The target was the mRNA interferase MazF from Actinomycetes.

Target sequence: MVNPRFGEVWNAPSGSVLPGGMLCLIVSSDDFNRIRRQYVIVEVVADQLSGDAIICDLGPIGVALTGAPFTVGSSWFAEAESPLAVLDKPIARRAADQIRAILGP

Starting binder sequence: SERREERFRAAYDLNRDGYARLARWIGEDDAREIVFGFLDEHPEVDPASYASGEDLRRKHRGELRVYFIRAALERAAAS

The two are predicted to dock like this:
Amino acid sequence: MVNPRFGEVWNAPSGSVLPGGMLCLIVSSDDFNRIRRQYVIVEVVADQLSGDAIICDLGPIGVALTGAPFTVGSSWFAEAESPLAVLDKPIARRAADQIRAILGP
Amino acid sequence: SERREERFRAAYDLNRDGYARLARWIGEDDAREIVFGFLDEHPEVDPASYASGEDLRRKHRGELRVYFIRAALERAAAS
């Protein structure tokens, strides 16, 4: 049973655009993920889409779309075996902080 | 050769943004080597297959992107 963790980048199944799945970064905490069996994620794309998009640069991996987080269930990872990458904690925390910043007070 | 360059162009056209990011991080010469490594593993990716359905192109674009990410991370880890 796969258990995605905070800061991991996964190649997960998605809509029609990428038959091999969508790249996503896990931004929900390990405790939330374990208790809920749900994951808040952001899509990871190859490069920046526009100059005014809310994004987090992940270096060679690509760009996390931190302006558009969403929640998925564990079935999203049913066919995945392992994460594609594990981000350094400061980078993962930066992405999570950007998401916190778009939430209202 | 001309055939080799045609295959490179096919891979480039599949994932221009991914190639550009890879080349930015590791340099153009090394990025070209990575693309040829991918093509060695994926003989079906070539100009002749370009007329195939969009689903096939999308599949190989995704595989190429994963290949680029792994190659870049391996080089970063070796530094």
């Amino acid at each position: 049973m796969v258990n995605p963790r905070f800061g991991e980048v996964w190649n997960a199944p998605s809509g029609s655009v990428l038959p091999g799945g969508m790249l996503c970064l896990i931004v929900s905490s390990d405790d939330f993920n374990r208790i809920r069996r749900q994951y808040v994620i952001v899509e990871v794309v190859a490069d920046q889409l526009s100059g005014d998009a809310i994004i987090c640069d992940l270096g060679p991996i690509g760009v996390a779309l931190t302006g558009a987080p969403f929640t998925v269930g564990s079935s999203w990872f049913a066919e995945a075996e392992s994460p594609l990458a594990v981000l350094d904690k400061p980078i993962a925390r930066r992405a999570a902080d950007q998401i916190r910043a778009i939430l209202g007070p | 050769s001309e055939r080799r360059e045609e295959r490179f162009r096919a891979a480039y056209d599949l994932n221009r943004d991914g190639y550009a990011r890879l080349a930015r991080w590791i340099g153009e010469d090394d990025a070209r080597e990575i693309v040829f490594g991918f093509l060695d593993e994926h003989p079906e990716v070539d100009p002749a297959s370009y007329a195939s359905g969009e689903d096939l192109r999308r599949k190989h674009r995704g595989e190429l992107r994963v290949y680029f990410i792994r190659a870049a991370l391996e080089r970063a880890a070796a530094s």

Every structure and effect reported here rests on computational prediction, not on measurement.

The first step was K59G/R61N, and the call was no difference in predicted binding. Binder residues Lys59 and Arg61, both in helix 4, had no consistent contact with the target. Afterwards, Gly59 only grazed target Pro19 and Asn61 still had no partner, which suggested that neither positive side chain had contributed much. The starting design remained the parent sequence.

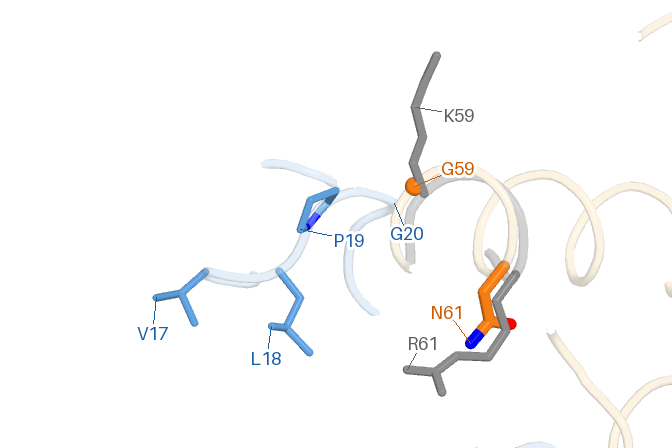
K59G/R61N near target Val17, Leu18, Pro19 and Gly20, with old side chains in gray, new ones in orange and target residues in blue. Dashes in these pictures mark polar contacts in a single prediction; a bond that most other predictions lack is treated as absent in the text.

When K59E/V66F was introduced, the modelled complex with the target was weaker. In binder helix 4, Lys59 had lacked a steady partner, while Val66 had lightly touched target Asn11 and Leu84. The variant could not be placed reliably on the target. A phenyl ring may have been too bulky for the space around Val66, but its effect could not be separated from the charge reversal, and neither mutation was kept.

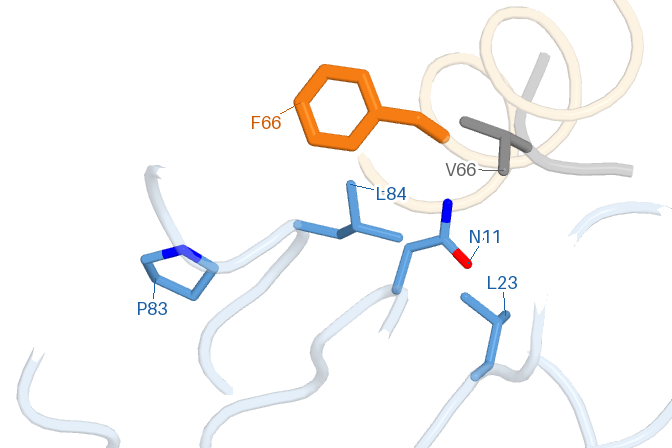
V66F with target Asn11, Leu23, Pro83 and Leu84.

As a result of R21S/R65A, predicted affinity decreased. Arg21, in binder helix 2, had formed a salt bridge with target Asp57, hydrogen-bonded to the backbone of Ala46 and Gly59, and rested on Gly62. Arg65, in binder helix 4, had lain against target Leu23, Val45 and Ala46 while bonding to the backbone of Val44 and Val45. No dependable binding geometry emerged for the variant, probably because serine and alanine were too short to replace these interactions. Both arginines were retained.

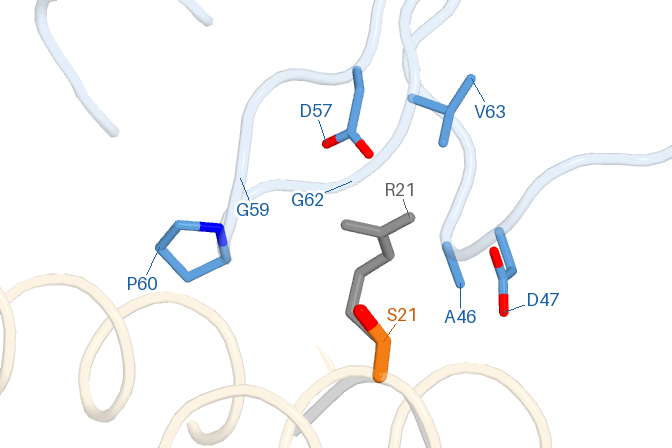
R21S, with the variant laid onto the parent's pose, near target Ala46, Asp57, Gly59 and Gly62.

For W25Y, the call was better predicted binding. Trp25, in binder helix 2, had covered target Gly59 and Pro60 and donated a hydrogen bond to the Gly59 backbone. Tyr25 kept the packing without that bond, and binder Arg21 gained contact with target Pro60. Aromatic faces sit well against glycine and proline, and the smaller ring may have let the neighbouring arginine settle closer. W25Y entered the parent sequence.

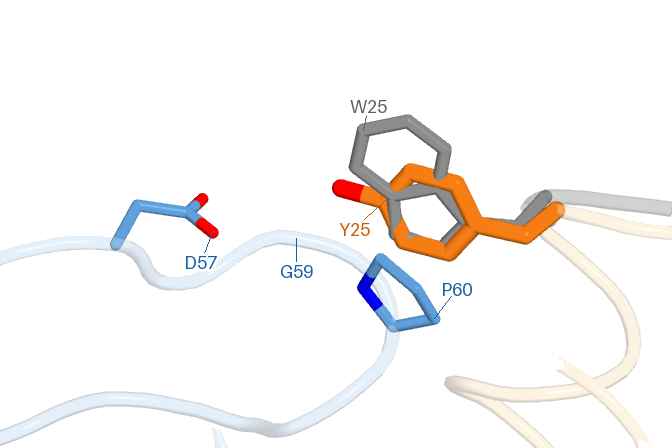
W25Y with target Asp57, Gly59 and Pro60.

With A72I/L73I in place, the complex was predicted to be weaker. In binder helix 4, Ile72 met target Pro60 as alanine had, whereas position 73 exchanged its contact with target Ile61 for one with Ala85. Elsewhere, binder Val66 reached target Leu84, and target Asp47 gained a salbridge partner in binder Arg21 while losing its closeness to binder Asp17. These apparent gains may have been outweighed by the lost Ile61 contact or by two adjacent β-branched residues, which helices accommodate less readily. The pair was dropped.

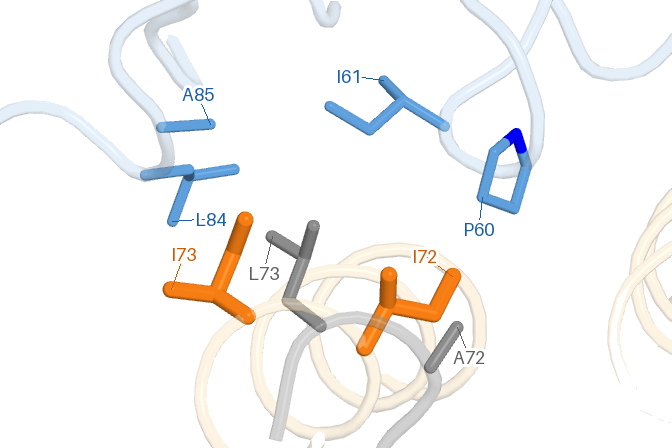
A72I/L73I with target Pro60, Ile61, Leu84 and Ala85.

Following D17E/I69L, computed affinity fell sharply. Asp17, in binder helix 2, had sat against the like-charged target Asp47, and Ile69, in helix 4, against target Ile61 and Leu84. The variant had no trustworthy pose. Glutamate extends the same negative charge on a longer arm, and leucine moves the branch point outward, so either seemingly conservative mutation might have disturbed the fit. The parent sequence was unchanged.

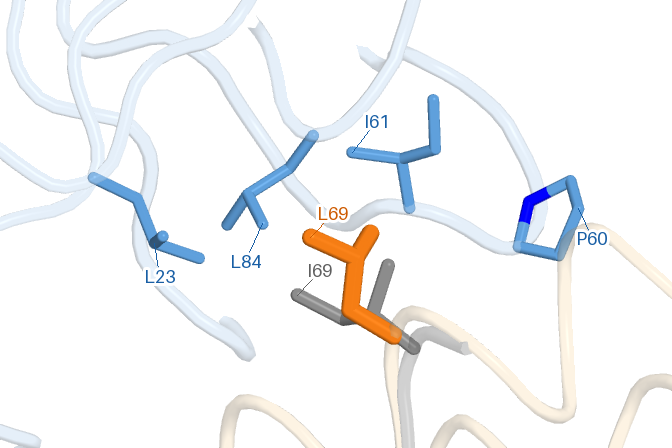
I69L with target Leu23, Pro60, Ile61 and Leu84.

The next step, I69V, was called better for predicted binding. Binder Val69 preserved the hydrophobic contacts with target Ile61 and Leu84 despite having one carbon fewer. Along the same helix, Val66 came to rest on target Asn11, and Lys59 lost a contact with target Pro19. A smaller side chain that kept its β-branch plausibly allowed helix 4 to seat more comfortably. The mutation was carried forward.

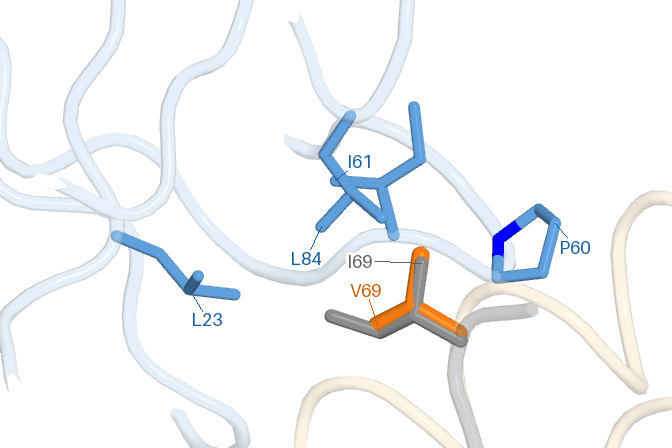
I69V with target Leu23, Pro60, Ile61 and Leu84.

When R65V was introduced, the predicted complex was far weaker. In the parent sequence, binder Arg65 had stretched across target Leu23 and Ala46 and hydrogen-bonded to the backbone of Val45 and Ile61. The valine variant could not be positioned with confidence. Valine offers nonpolar surface but neither the reach nor the hydrogen-bond donors of arginine, which probably explained the loss. This single mutation showed that Arg65 mattered in its own right, and the arginine stayed.

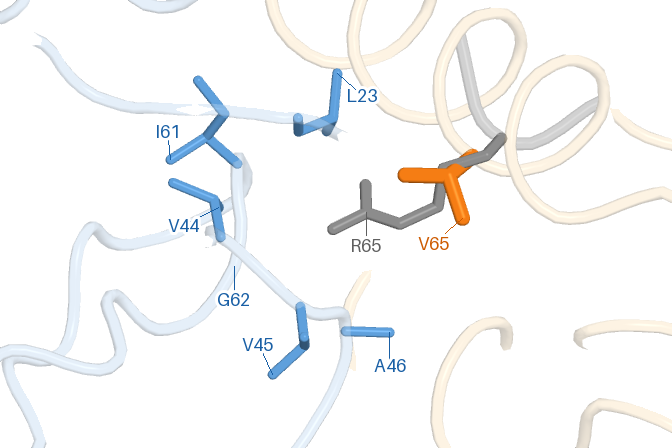
R65V with target Leu23, Val44, Val45, Ala46 and Ile61.

As a result of R21M, expected affinity decreased greatly. Binder Met21 still touched target Ala46, but the salt bridge to Asp57, the backbone hydrogen bonds to Ala46 and Gly59, and the contact with Gly62 all disappeared. Added packing between binder Arg65 and target Val45 did not compensate. A long, flexible side chain thus appeared insufficient without the charged guanidinium group, and the mutation was discarded.

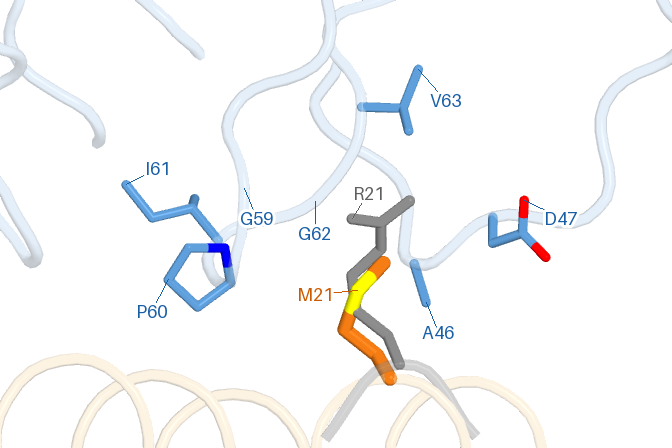
R21M with target Ala46, Gly59, Pro60 and Gly62.

For D17A/V35L, the computed call was better binding. Alanine at binder position 17 removed the carboxylate beside target Asp47 and only brushed Ala46 and Asp47. Position 35, in binder helix 3, had no regular target contact as either valine or leucine. Binder Arg65 also regained a hydrogen bond to the backbone of target Val44. Relief of charge repulsion was a plausible explanation, although an effect of Leu35 within the binder could not be excluded. Both mutations joined the parent sequence.

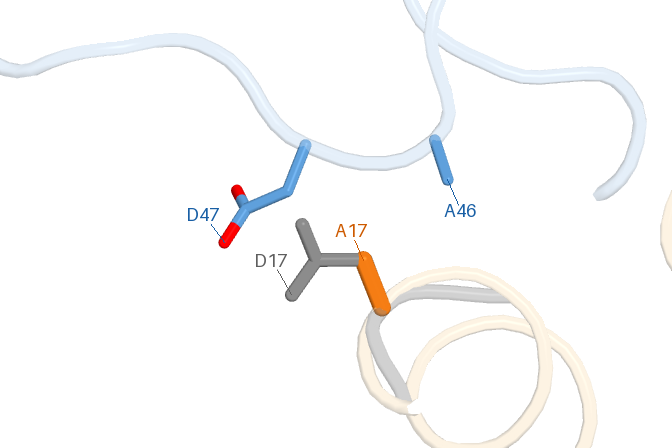
D17A with target Ala46 and Asp47.

When D55S/R58E was introduced, the modelled complex was about as tight as before. In binder helix 4, Ser55 skimmed target Pro19 just as Asp55 had. Arg58 had made glancing contact with target Pro19 and Gly20, and Glu58 leaned more fully on Pro19. Tolerance of both a removed charge and a reversed one suggested that this uncharged stretch of target loop had little electrostatic preference, unless the effects cancelled. The mutations were not adopted.

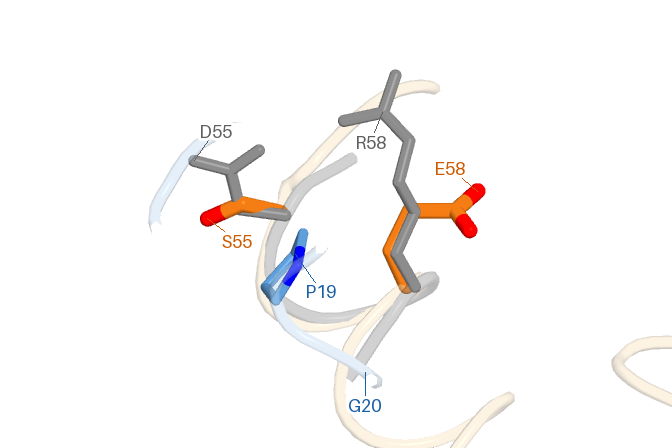
D55S/R58E with target Pro19 and Gly20.

With R21Y/V69Y, predicted affinity dropped steeply. The binder lost the arginine that had paired with target Asp57 and bonded to the nearby backbone, and a large ring replaced the compact valine against target Ile61 and Leu84. No reliable arrangement of the two proteins was obtained. Lost polar interactions and crowding were both reasonable causes, but this step could not distinguish them, and the parent sequence stood.

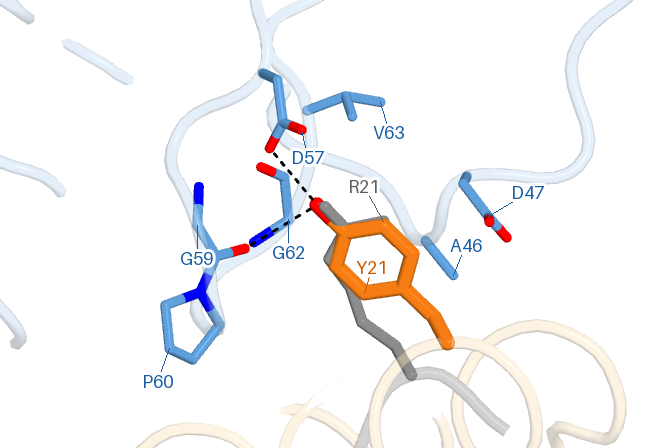
R21Y with target Ala46, Asp47, Asp57, Gly59 and Gly62.

The call on G18I/Y25M was much worse predicted binding. In binder helix 2, Gly18 had been just within reach of target Ala46, and Tyr25 had lain over target Gly59 and Pro60. The variant's placement was too uncertain for its contacts to be read. Isoleucine may have demanded room where glycine had allowed a close approach, or methionine may have been a poor substitute for a flat ring. Neither was kept.

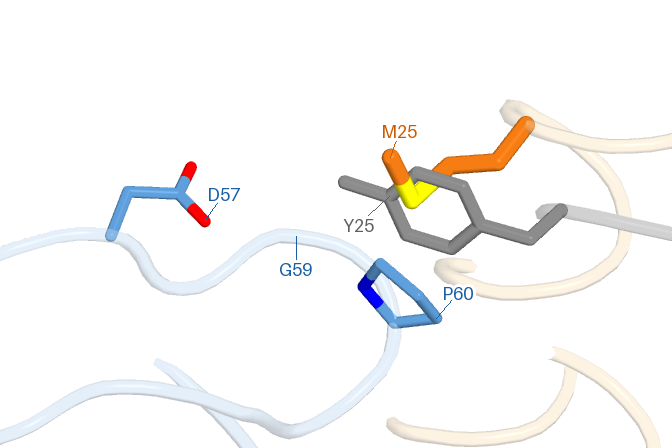
Y25M with target Asp57, Gly59 and Pro60.

When R21Y was introduced alone, the computed complex was much weaker. Binder Tyr21 nevertheless contacted target Ala46, Pro60, Gly62 and Val63 and hydrogen-bonded to the backbone of Gly59 and Gly62, while binder Tyr25 added a bond to Gly59. Missing were the salt bridge to target Asp57, the bond to the Ala46 backbone, and the bond from binder Arg65 to target Val45. As with methionine, neutral contacts apparently could not replace the charged interactions of arginine, so Arg21 was retained.

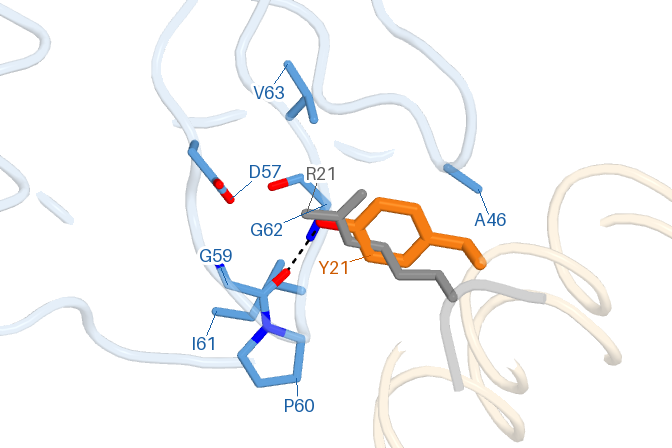
R21Y with target Ala46, Asp57, Gly59, Pro60, Gly62 and Val63.

As a result of R21Y/A72E, modelled affinity decreased markedly. Binder Arg21 had been paired with target Asp57, and binder Ala72 had rested on target Pro60, but the variant yielded no credible pose. Glutamate seemed an awkward neighbour for the nonpolar proline ring. However, R21Y alone had already caused a large predicted loss, so little could be concluded about Glu72. The pair was rejected.

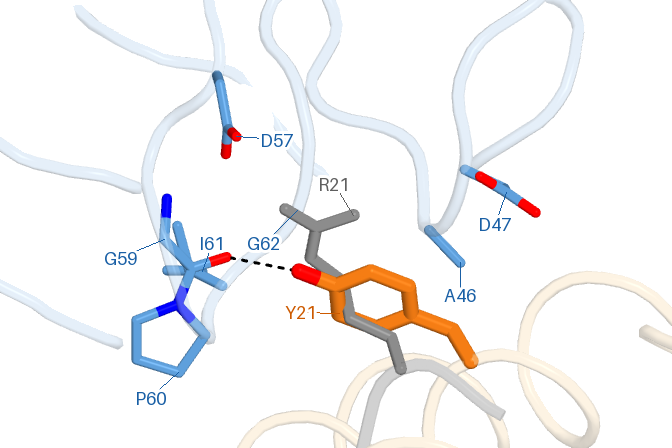
R21Y with target Ala46, Asp57, Gly59, Pro60 and Ile61.

For I26V/D55Y, the call was better predicted affinity. Position 26, in binder helix 2, made no persistent target contact before or after. In helix 4, Tyr55 lay against target Pro19, which Asp55 had scarcely reached. Aromatic rings interact favourably with proline, so the added contact offered a likely explanation, although no variant separated it from the shortening of residue 26. Both mutations were carried forward.

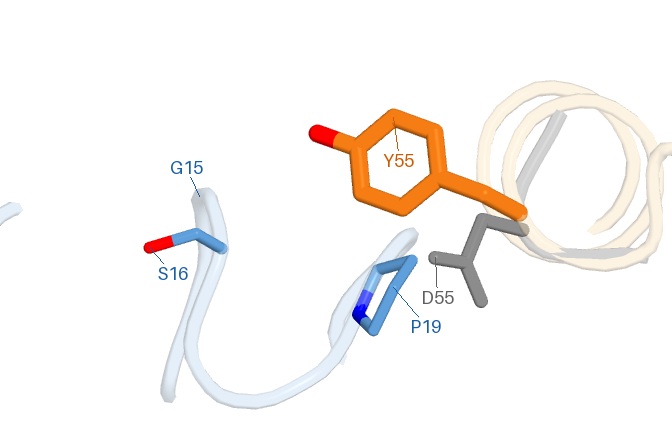
D55Y with target Gly15, Ser16 and Pro19.

When Y25L/A72N was introduced, the complex was predicted to be far weaker. Binder Leu25 kept contact with target Pro60 but not Gly59, while binder Asn72 touched Pro60 and added a hydrogen bond to its backbone. Binder Arg21 and Arg24 formed salt bridges with target Asp47, and binder Arg58 reached target Leu18, but Arg21 no longer packed against target Ala46. The new contacts did not explain the decline. Loss of the aromatic cover or the cost of burying a polar amide may have outweighed them, and neither mutation was adopted.

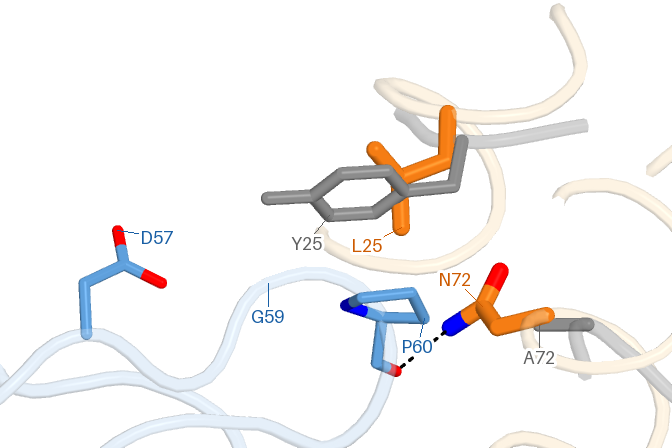
Y25L/A72N with target Asp57, Gly59 and Pro60.

The best design overall carried D17A/W25Y/I26V/V35L/D55Y/I69V. It was predicted to bind far better than the starting design, and its interface was modelled with confidence.

Final binder sequence: SERREERFRAAYDLNRAGYARLARYVGEDDAREILFGFLDEHPEVDPASYASGEYLRRKHRGELRVYFVRAALERAAAS

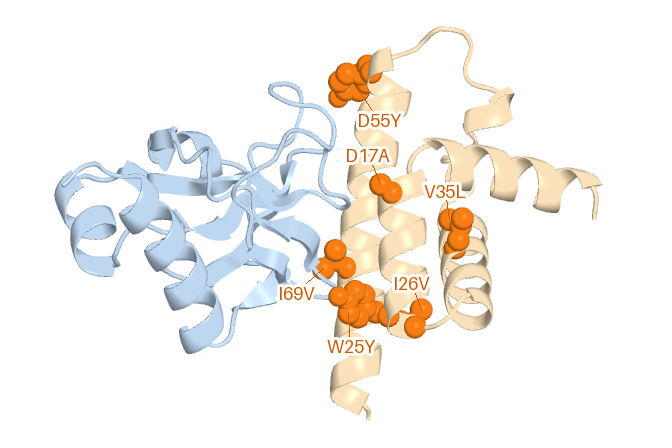
The whole final complex, with the target in pale blue, the binder in pale orange and the side chains that differ from the start as orange spheres.

Taken together, the predictions favoured a binder anchored by two arginines. Arg21 paired with target Asp57 and bonded to the backbone of Ala46 and Gly59, while Arg65 crossed target Leu23 and Ala46 and bonded to the backbone of Val44, Val45 and Ile61. Around these anchors, tyrosine was preferred to tryptophan at binder position 25, over target Gly59 and Pro60, and valine to isoleucine at position 69, against target Ile61 and Leu84. Tyrosine at binder position 55, on target Pro19, and a small neutral residue at position 17, beside target Asp47, were also favoured, although each arrived with a second mutation. Binder Arg58, Val66, Arg70, Ala72 and Leu73 completed the surface, meeting target Pro19, Asn11, Leu84, Pro60 and Ile61, respectively.

The predictions argued most clearly against replacing either anchoring arginine with an uncharged residue, even one that made new contacts. With less certainty, because the evidence came from paired mutations, they also disfavoured non-aromatic residues at binder position 25, larger side chains at positions 18, 66, 69 and 72, and giving up the contact between binder Leu73 and target Ile61.